# Editing a nanobody against a peptidyl-prolyl cis-trans isomerase

The target is a bacterial peptidyl-prolyl cis-trans isomerase.

Target sequence: MSTTPSSELQITDTRTGDGAEARAGQTVTVHYTGWLYQNGQQGAKFDSSRDRNDPFRFPLGAGHVIKGWDEGVAGMKVGGQRTLIIPPDMGYGARGAGGLIPPHATLKFDVELLGVSG

Starting nanobody, numbered sequentially along its chain: EVQLQASGGGLVQAGGSLRLSCAASRSLSSYSVMGWYRQAPGKQRELVASITGEGTTHYPDSVKGRFAISRDNAENTVYLQMNSLKPEDTAVYYCNTFNRVGRQFWGQGTQVTVSS

A model of the two together, with the target as the first chain:
Amino acid sequence: MSTTPSSELQITDTRTGDGAEARAGQTVTVHYTGWLYQNGQQGAKFDSSRDRNDPFRFPLGAGHVIKGWDEGVAGMKVGGQRTLIIPPDMGYGARGAGGLIPPHATLKFDVELLGVSG
Amino acid sequence: EVQLQASGGGLVQAGGSLRLSCAASRSLSSYSVMGWYRQAPGKQRELVASITGEGTTHYPDSVKGRFAISRDNAENTVYLQMNSLKPEDTAVYYCNTFNRVGRQFWGQGTQVTVSS
Repeated sequence: MSTTPSSELQITDTRTGDGAEARAGQTVTVHYTGWLYQNGQQGAKFDSSRDRNDPFRFPLGAGHVIKGWDEGVAGMKVGGQRTLIIPPDMGYGARGAGGLIPPHATLKFDVELLGVSG
Repeated sequence: EVQLQASGGGLVQAGGSLRLSCAASRSLSSYSVMGWYRQAPGKQRELVASITGEGTTHYPDSVKGRFAISRDNAENTVYLQMNSLKPEDTAVYYCNTFNRVGRQFWGQGTQVTVSS
């Protein structure tokens, strides 16, 4: 599945939730871990809300997060988990971000949906 | 919504120094990354320094050893000390922040001109 680079967002449900569905316009609460993804393999971790014990909230579909998240989290149900493989065009592009995300980086995220409001 | 206000640019002779500052309009999380980018005419915007809330820094080779970034979390301000300036450092300098999964916020640029 993850052995071939892709220019498209790849979404794999690793657990389907049984709660409310996340839809654009709602505020969602997630736990996540993010890694660089190179040559079809998971690389260095660059962030995790679990390491902070601080679930992350954001308005879904509002452009407050990278495009791969706005598209990749939509449709999750509370209690669900997804793996997202996000191409650079849906992440931080050719420039990267802050030296933490290199130019042209593909990103891997594991996301757990904890709640939906709104 | 975060607004970033950069200042401190100007004209300086080669070999000289400048200190840039950038204030955020509100408090930023400790895991936010703040940074400085620059853009010369006809070139793409490039990173010159970044710093995490924990104090971890990153510099490209072109400025390493000459530029130093620092951060005052209590004042929501990031600084860029630029030493041993060269004409090729001439650019508009932009400050920036992001929270590692979010969109990036950009300040207005401040011009730095290094004369021979």

All structures and binding changes here are computed predictions, not measurements.

## CDR3 and the aromatic pocket

Round 1 makes the edits R100→W and G102→N in the binder's CDR3, and the complex is likely tighter than with the starting design. R100 lay against target D47 and L100 and hydrogen-bonded to the backbone of target F46. Tryptophan gives up that bond but touches all three residues plus target I101, while its backbone bonds to target Y92. A broad ring plausibly suits this largely nonpolar patch, though the paired edit shares any credit. N102 keeps glycine's backbone bond to target Y92. Elsewhere, binder V33 reaches target L100, and binder R103 bonds to the backbone of target G63. This variant becomes the current lead.

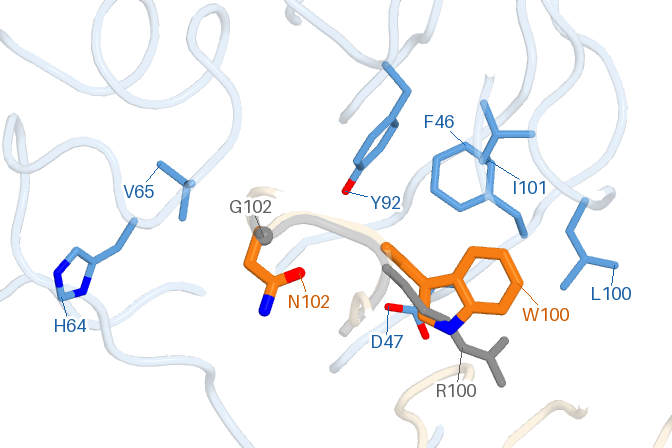
R100→W and G102→N near target F46, Y92 and L100, with old side chains gray, new ones orange and target residues blue. These views use one predicted model apiece and draw its polar contacts as dashes; the text counts only contacts that most of the models share.

Round 2 tries F98→L and W100→M, and the variant is predicted to bind far less tightly than the current lead. Binder F98 rested against target Y92, A97 and I101, beside the patch covered by W100. The variant has no reliable placement, so its contacts are unknown. Both replacements are hydrophobic, which suggests that ring size or shape also matters.

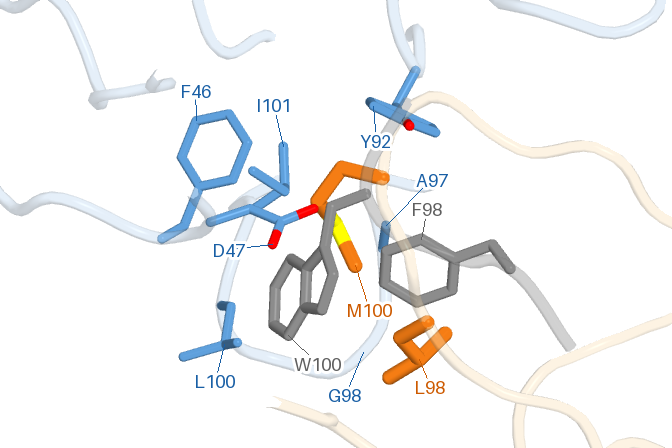
W100→M and F98→L near target F46, Y92 and I101.

In round 3, Y31→D, V101→Y and N102→F are predicted to hinder binding severely. Binder Y31, in CDR1, lay against target R52. Binder V101 sat in a pocket of target Y32, F56, W69 and F109, its backbone bonded to target I66 and Y92. Tyrosine may overfill that pocket, but three edits and an uncertain pose leave the cause open.

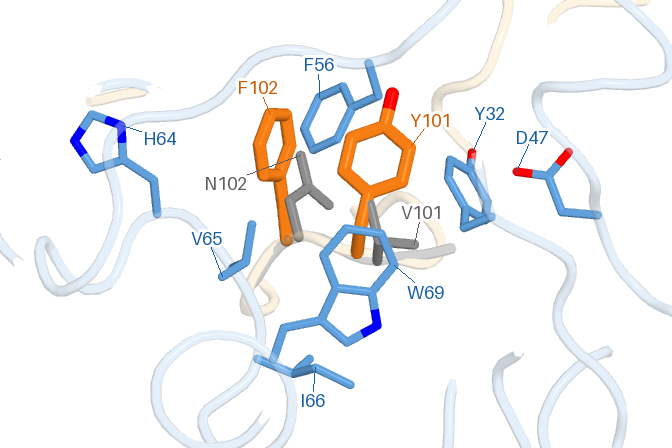
V101→Y and N102→F near target Y32, F56 and W69.

With N99→L and Q104→E in round 4, the modelled binder appears to bind much less tightly and finds no settled position. Its N99 only grazed target Y32, D47 and F56. Its Q104 touched target Y92 and A97 and bonded to the backbone of target G96. Glutamate cannot donate such a bond, and leucine puts a nonpolar group near an aspartate; either could be costly.

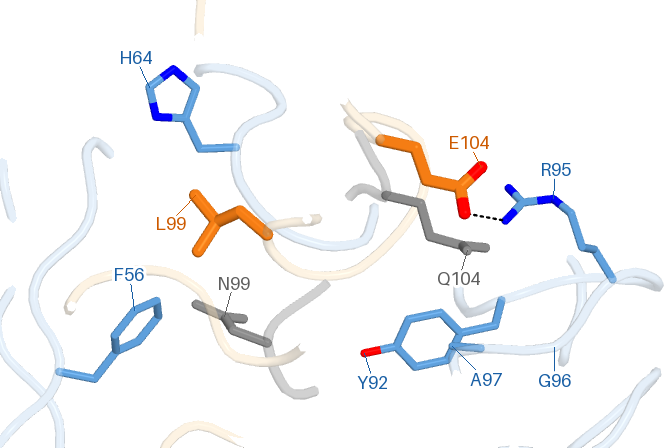
Q104→E and N99→L near target F56, Y92 and G96.

Round 5 combines Y31→F, F98→S and N99→R, and the complex is likely far looser, with no dependable pose. Position 31 loses only a hydroxyl, while position 99 gains length and charge. Serine is the natural suspect, being too small to cover target Y92, A97 and I101 as binder F98 did.

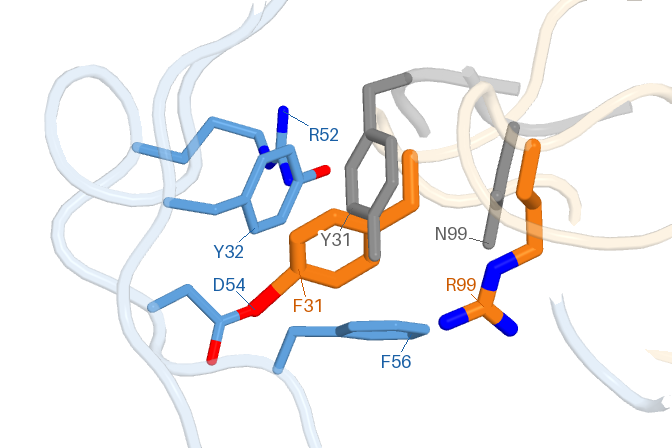
N99→R and Y31→F near target Y32, R52 and D54.

Round 6's variant, V101→E with Q104→L, is expected to bind much more weakly and cannot be placed with confidence. Glutamate would bury a charge among the target's aromatic rings, which is usually expensive. Leucine also cannot keep glutamine's side-chain bond to target G96.

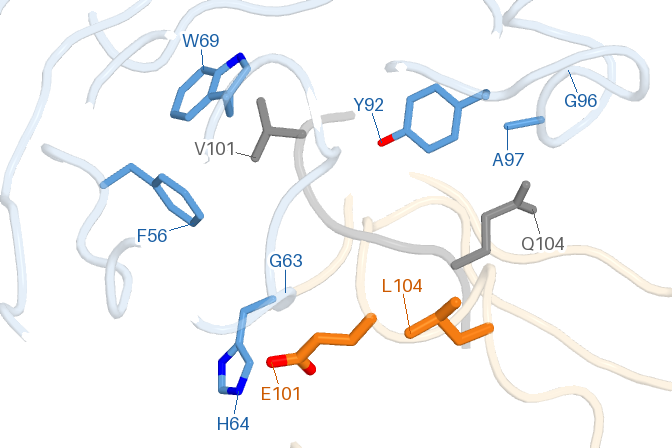
V101→E and Q104→L laid onto the earlier design's pose, near target F56, W69 and G96.

## CDR1, CDR2 and the patch around target L100

In round 7, Y31→F and W100→G are predicted to hinder binding greatly, leaving the pose unresolved. Phenylalanine retains a ring that could lie against target R52. Glycine removes the whole side chain covering target F46, D47, L100 and I101 and makes the loop more flexible, so it seems the likelier cause.

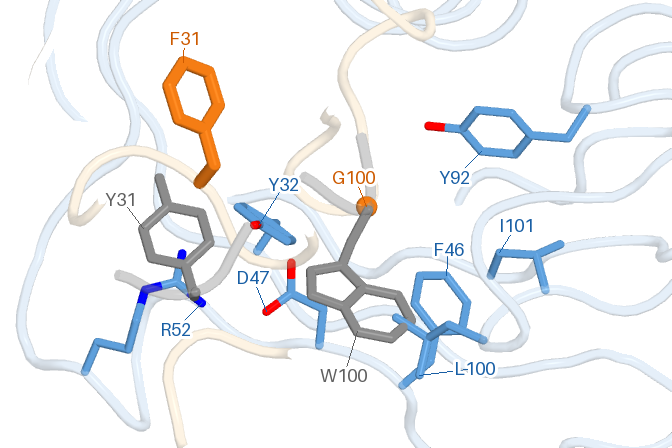
W100→G and Y31→F near target F46, R52 and L100.

With Y31→F, W100→G and Q104→E in round 8, predicted binding is again far weaker than the current lead's, with no trustworthy pose. The added glutamate, in place of the donor to target G96, does not rescue the previous pair. Its own effect cannot be read against so poor a background.

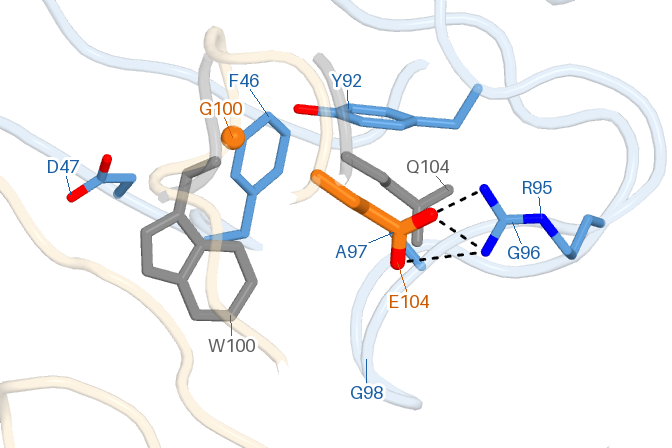
W100→G and Q104→E near target F46, Y92 and G96.

Round 9 introduces Y31→R and, in CDR2, T52→R, and the complex is likely looser. Binder R31 still touches target R52 and gains a hydrogen bond to target Y32, but it brings two positive charges together. Binder R52 lies against target L100, which threonine only brushed. Charge repulsion may outweigh these added contacts.

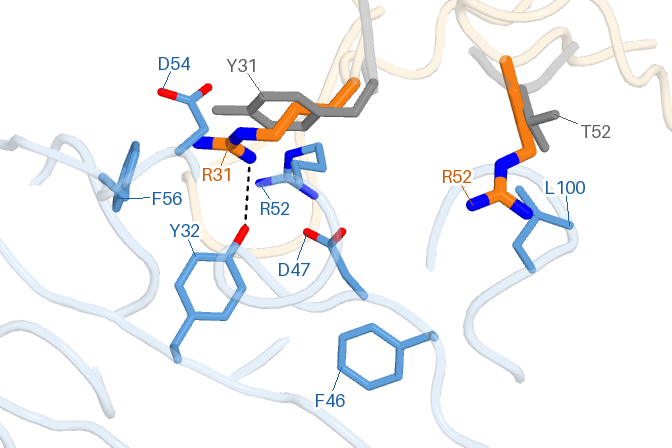
Y31→R and T52→R near target Y32, R52 and L100.

Round 10's variant, with H58→V, W100→F and Q104→V, is predicted to bind more tightly. In CDR2, histidine made no lasting contact, whereas valine meets target L100, a suitably nonpolar partner. Binder F100 keeps all of tryptophan's contacts, so a single ring seems sufficient. Binder V104 stays against target Y92 but loses target A97 and the bond to G96, showing that this bond is dispensable here. No single edit can claim the gain, and all three pass into the new current lead.

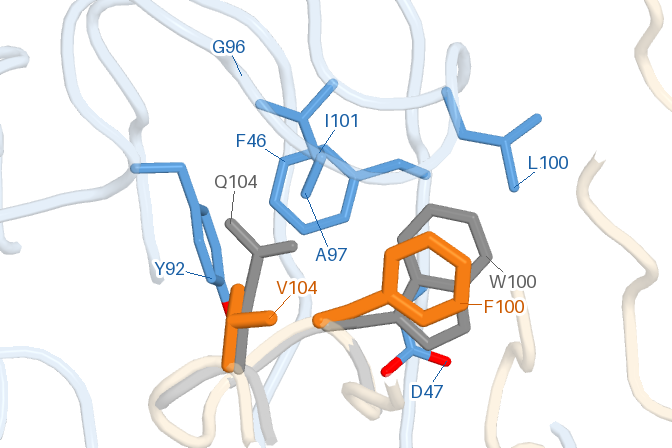
W100→F and Q104→V near target F46, Y92 and L100.

## CDR3 and the pocket's rim

In round 11, F98→D and R103→Y are predicted to hinder binding severely, and no credible pose emerges. Aspartate puts a charge where the binder's ring covered target Y92, A97, G98 and I101. Binder R103 shared a backbone bond with target H64, which tyrosine could in principle keep, but its side-chain bond to target G63 would be harder to reproduce.

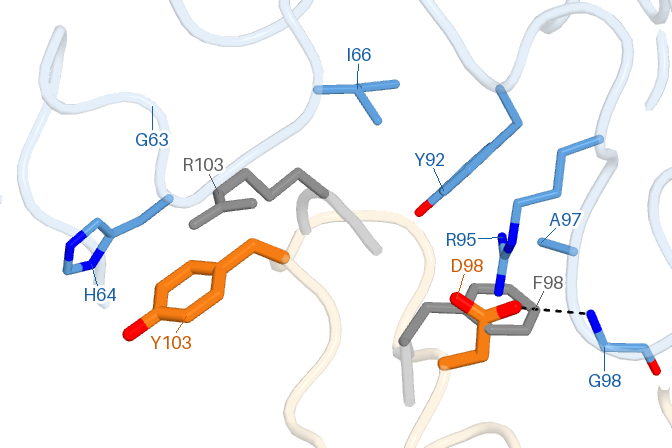
F98→D and R103→Y near target G63, H64 and Y92.

With V58→Y and V101→Y in round 12, the modelled binder appears to bind far less tightly, and its position is uncertain. Both edits swap a compact side chain for a large ring, one beside target L100 and one in the aromatic pocket. This second setback involving V101→Y fits the idea of crowding, without isolating it.

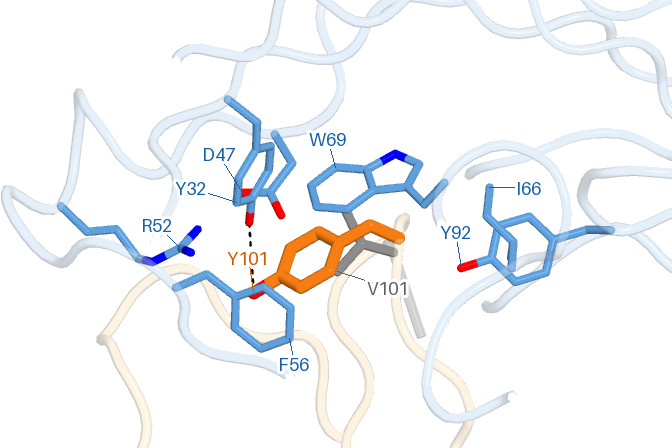
V101→Y near target Y32, F56 and W69.

Round 13 pairs N99→R with N102→F, and the complex is likely much looser. Where asparagine made only glancing contact, binder R99 forms a salt bridge with target D54 but approaches the positive target R52. Binder F102 keeps its backbone bond and adds contacts with target F56, H64 and V65. Meanwhile, binder F98 loses target Y92, binder V101 loses target Y32, and the backbone bond of binder F100 moves from target Y92 to Y32 as its contact with Y92 becomes one of packing. The new rim contacts seem to come at the cost of unseating the loop's core.

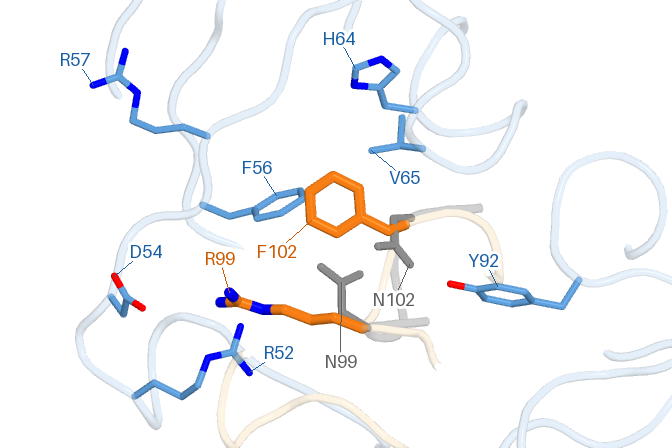
N102→F and N99→R near target R52, D54 and F56.

Round 14's variant, Y31→R with F98→Y, is expected to bind far more weakly. Binder R31 again bonds to target Y32 while crowding the like charge of target R52. Binder Y98 retains target Y92, A97 and I101 and bonds to the backbone of A97, but loses target G98. Binder F100 also loses target I101. Repulsion and a disturbed fit could both contribute, although these modest shifts do not fully explain so large a drop.

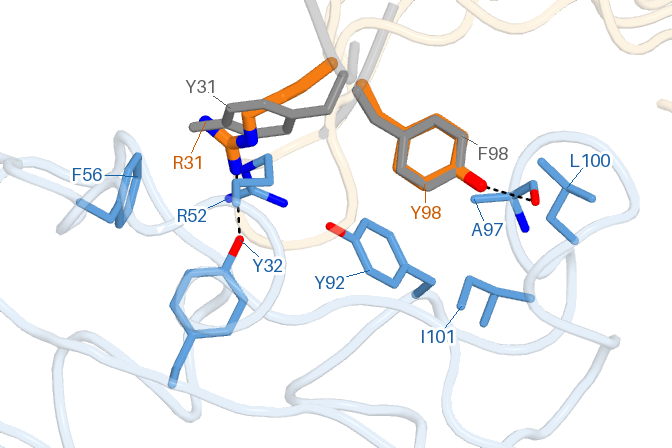
F98→Y and Y31→R near target R52, Y92 and A97.

In round 15, F98→H, F100→R and V101→A are predicted to hinder binding greatly, leaving no reliable pose. Two nonpolar rings beside target I101 become polar side chains, and alanine would underfill the pocket. The starting design accommodated arginine at position 100, so that edit alone is an unlikely explanation for the lost pose.

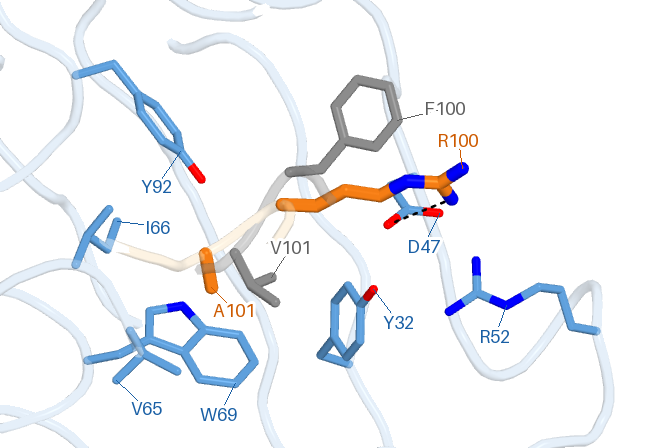
V101→A and F100→R near target D47, W69 and Y92.

With Y31→W and F100→V in round 16, predicted binding is much weaker and the placement unclear. Tryptophan adds bulk beside target R52, while valine probably cannot span target F46, D47, L100 and I101 as phenylalanine did.

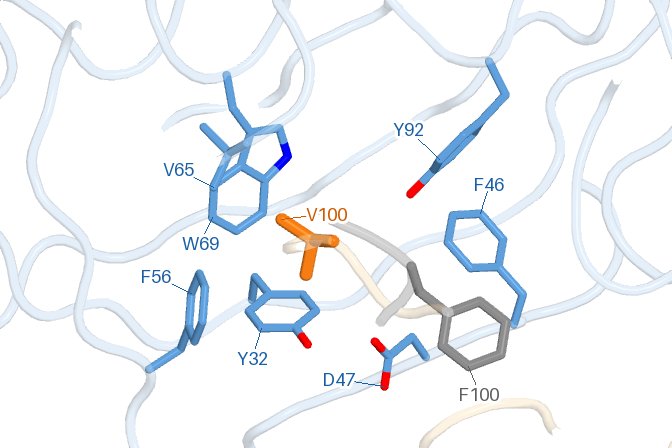
F100→V near target F46, D47 and Y92.

## What the target asks of a binder

The best design comes from round 10 and is predicted to bind far more tightly than the start, with a confidently modelled interface. It carries H58→V, R100→F, G102→N and Q104→V.

Final sequence: EVQLQASGGGLVQAGGSLRLSCAASRSLSSYSVMGWYRQAPGKQRELVASITGEGTTVYPDSVKGRFAISRDNAENTVYLQMNSLKPEDTAVYYCNTFNFVNRVFWGQGTQVTVSS

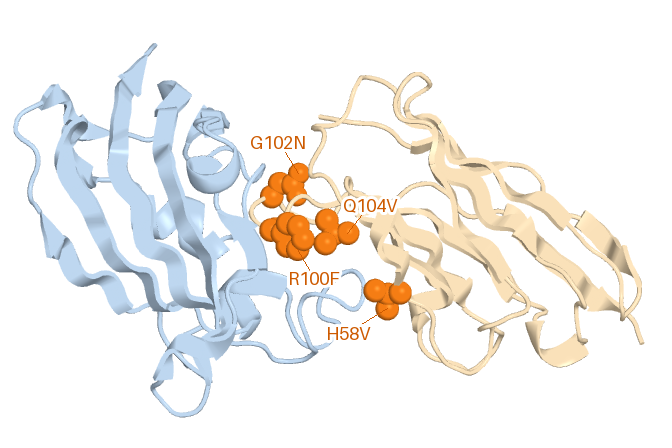
The final complex, with the target pale blue, the binder pale orange and side chains that differ from the start as orange spheres.

The predictions favor a CDR3 that sets compact V101 in the target's aromatic pocket, with phenylalanine at 98 against target Y92 and I101, and phenylalanine or tryptophan at 100 over target F46 and L100. Backbone bonds from binder positions 100 to 103 hold this loop to target Y92, I66 and H64. The best design keeps asparagines at 99 and 102, arginine at 103 and valine at 104.

Around that core, the favored binder offers Y31 to target R52 and the small nonpolar V33 and V58 to target L100. Its Y37, L47, S50 and W106, which no round alters, meet the target loop bearing R95 and G98.

Because edits always come in groups, the cautions are inferences. The predictions disfavor shrinking the rings at 98 and 100, charging or resizing position 101, placing positive charge near target R52, and adding rim contacts that displace the core.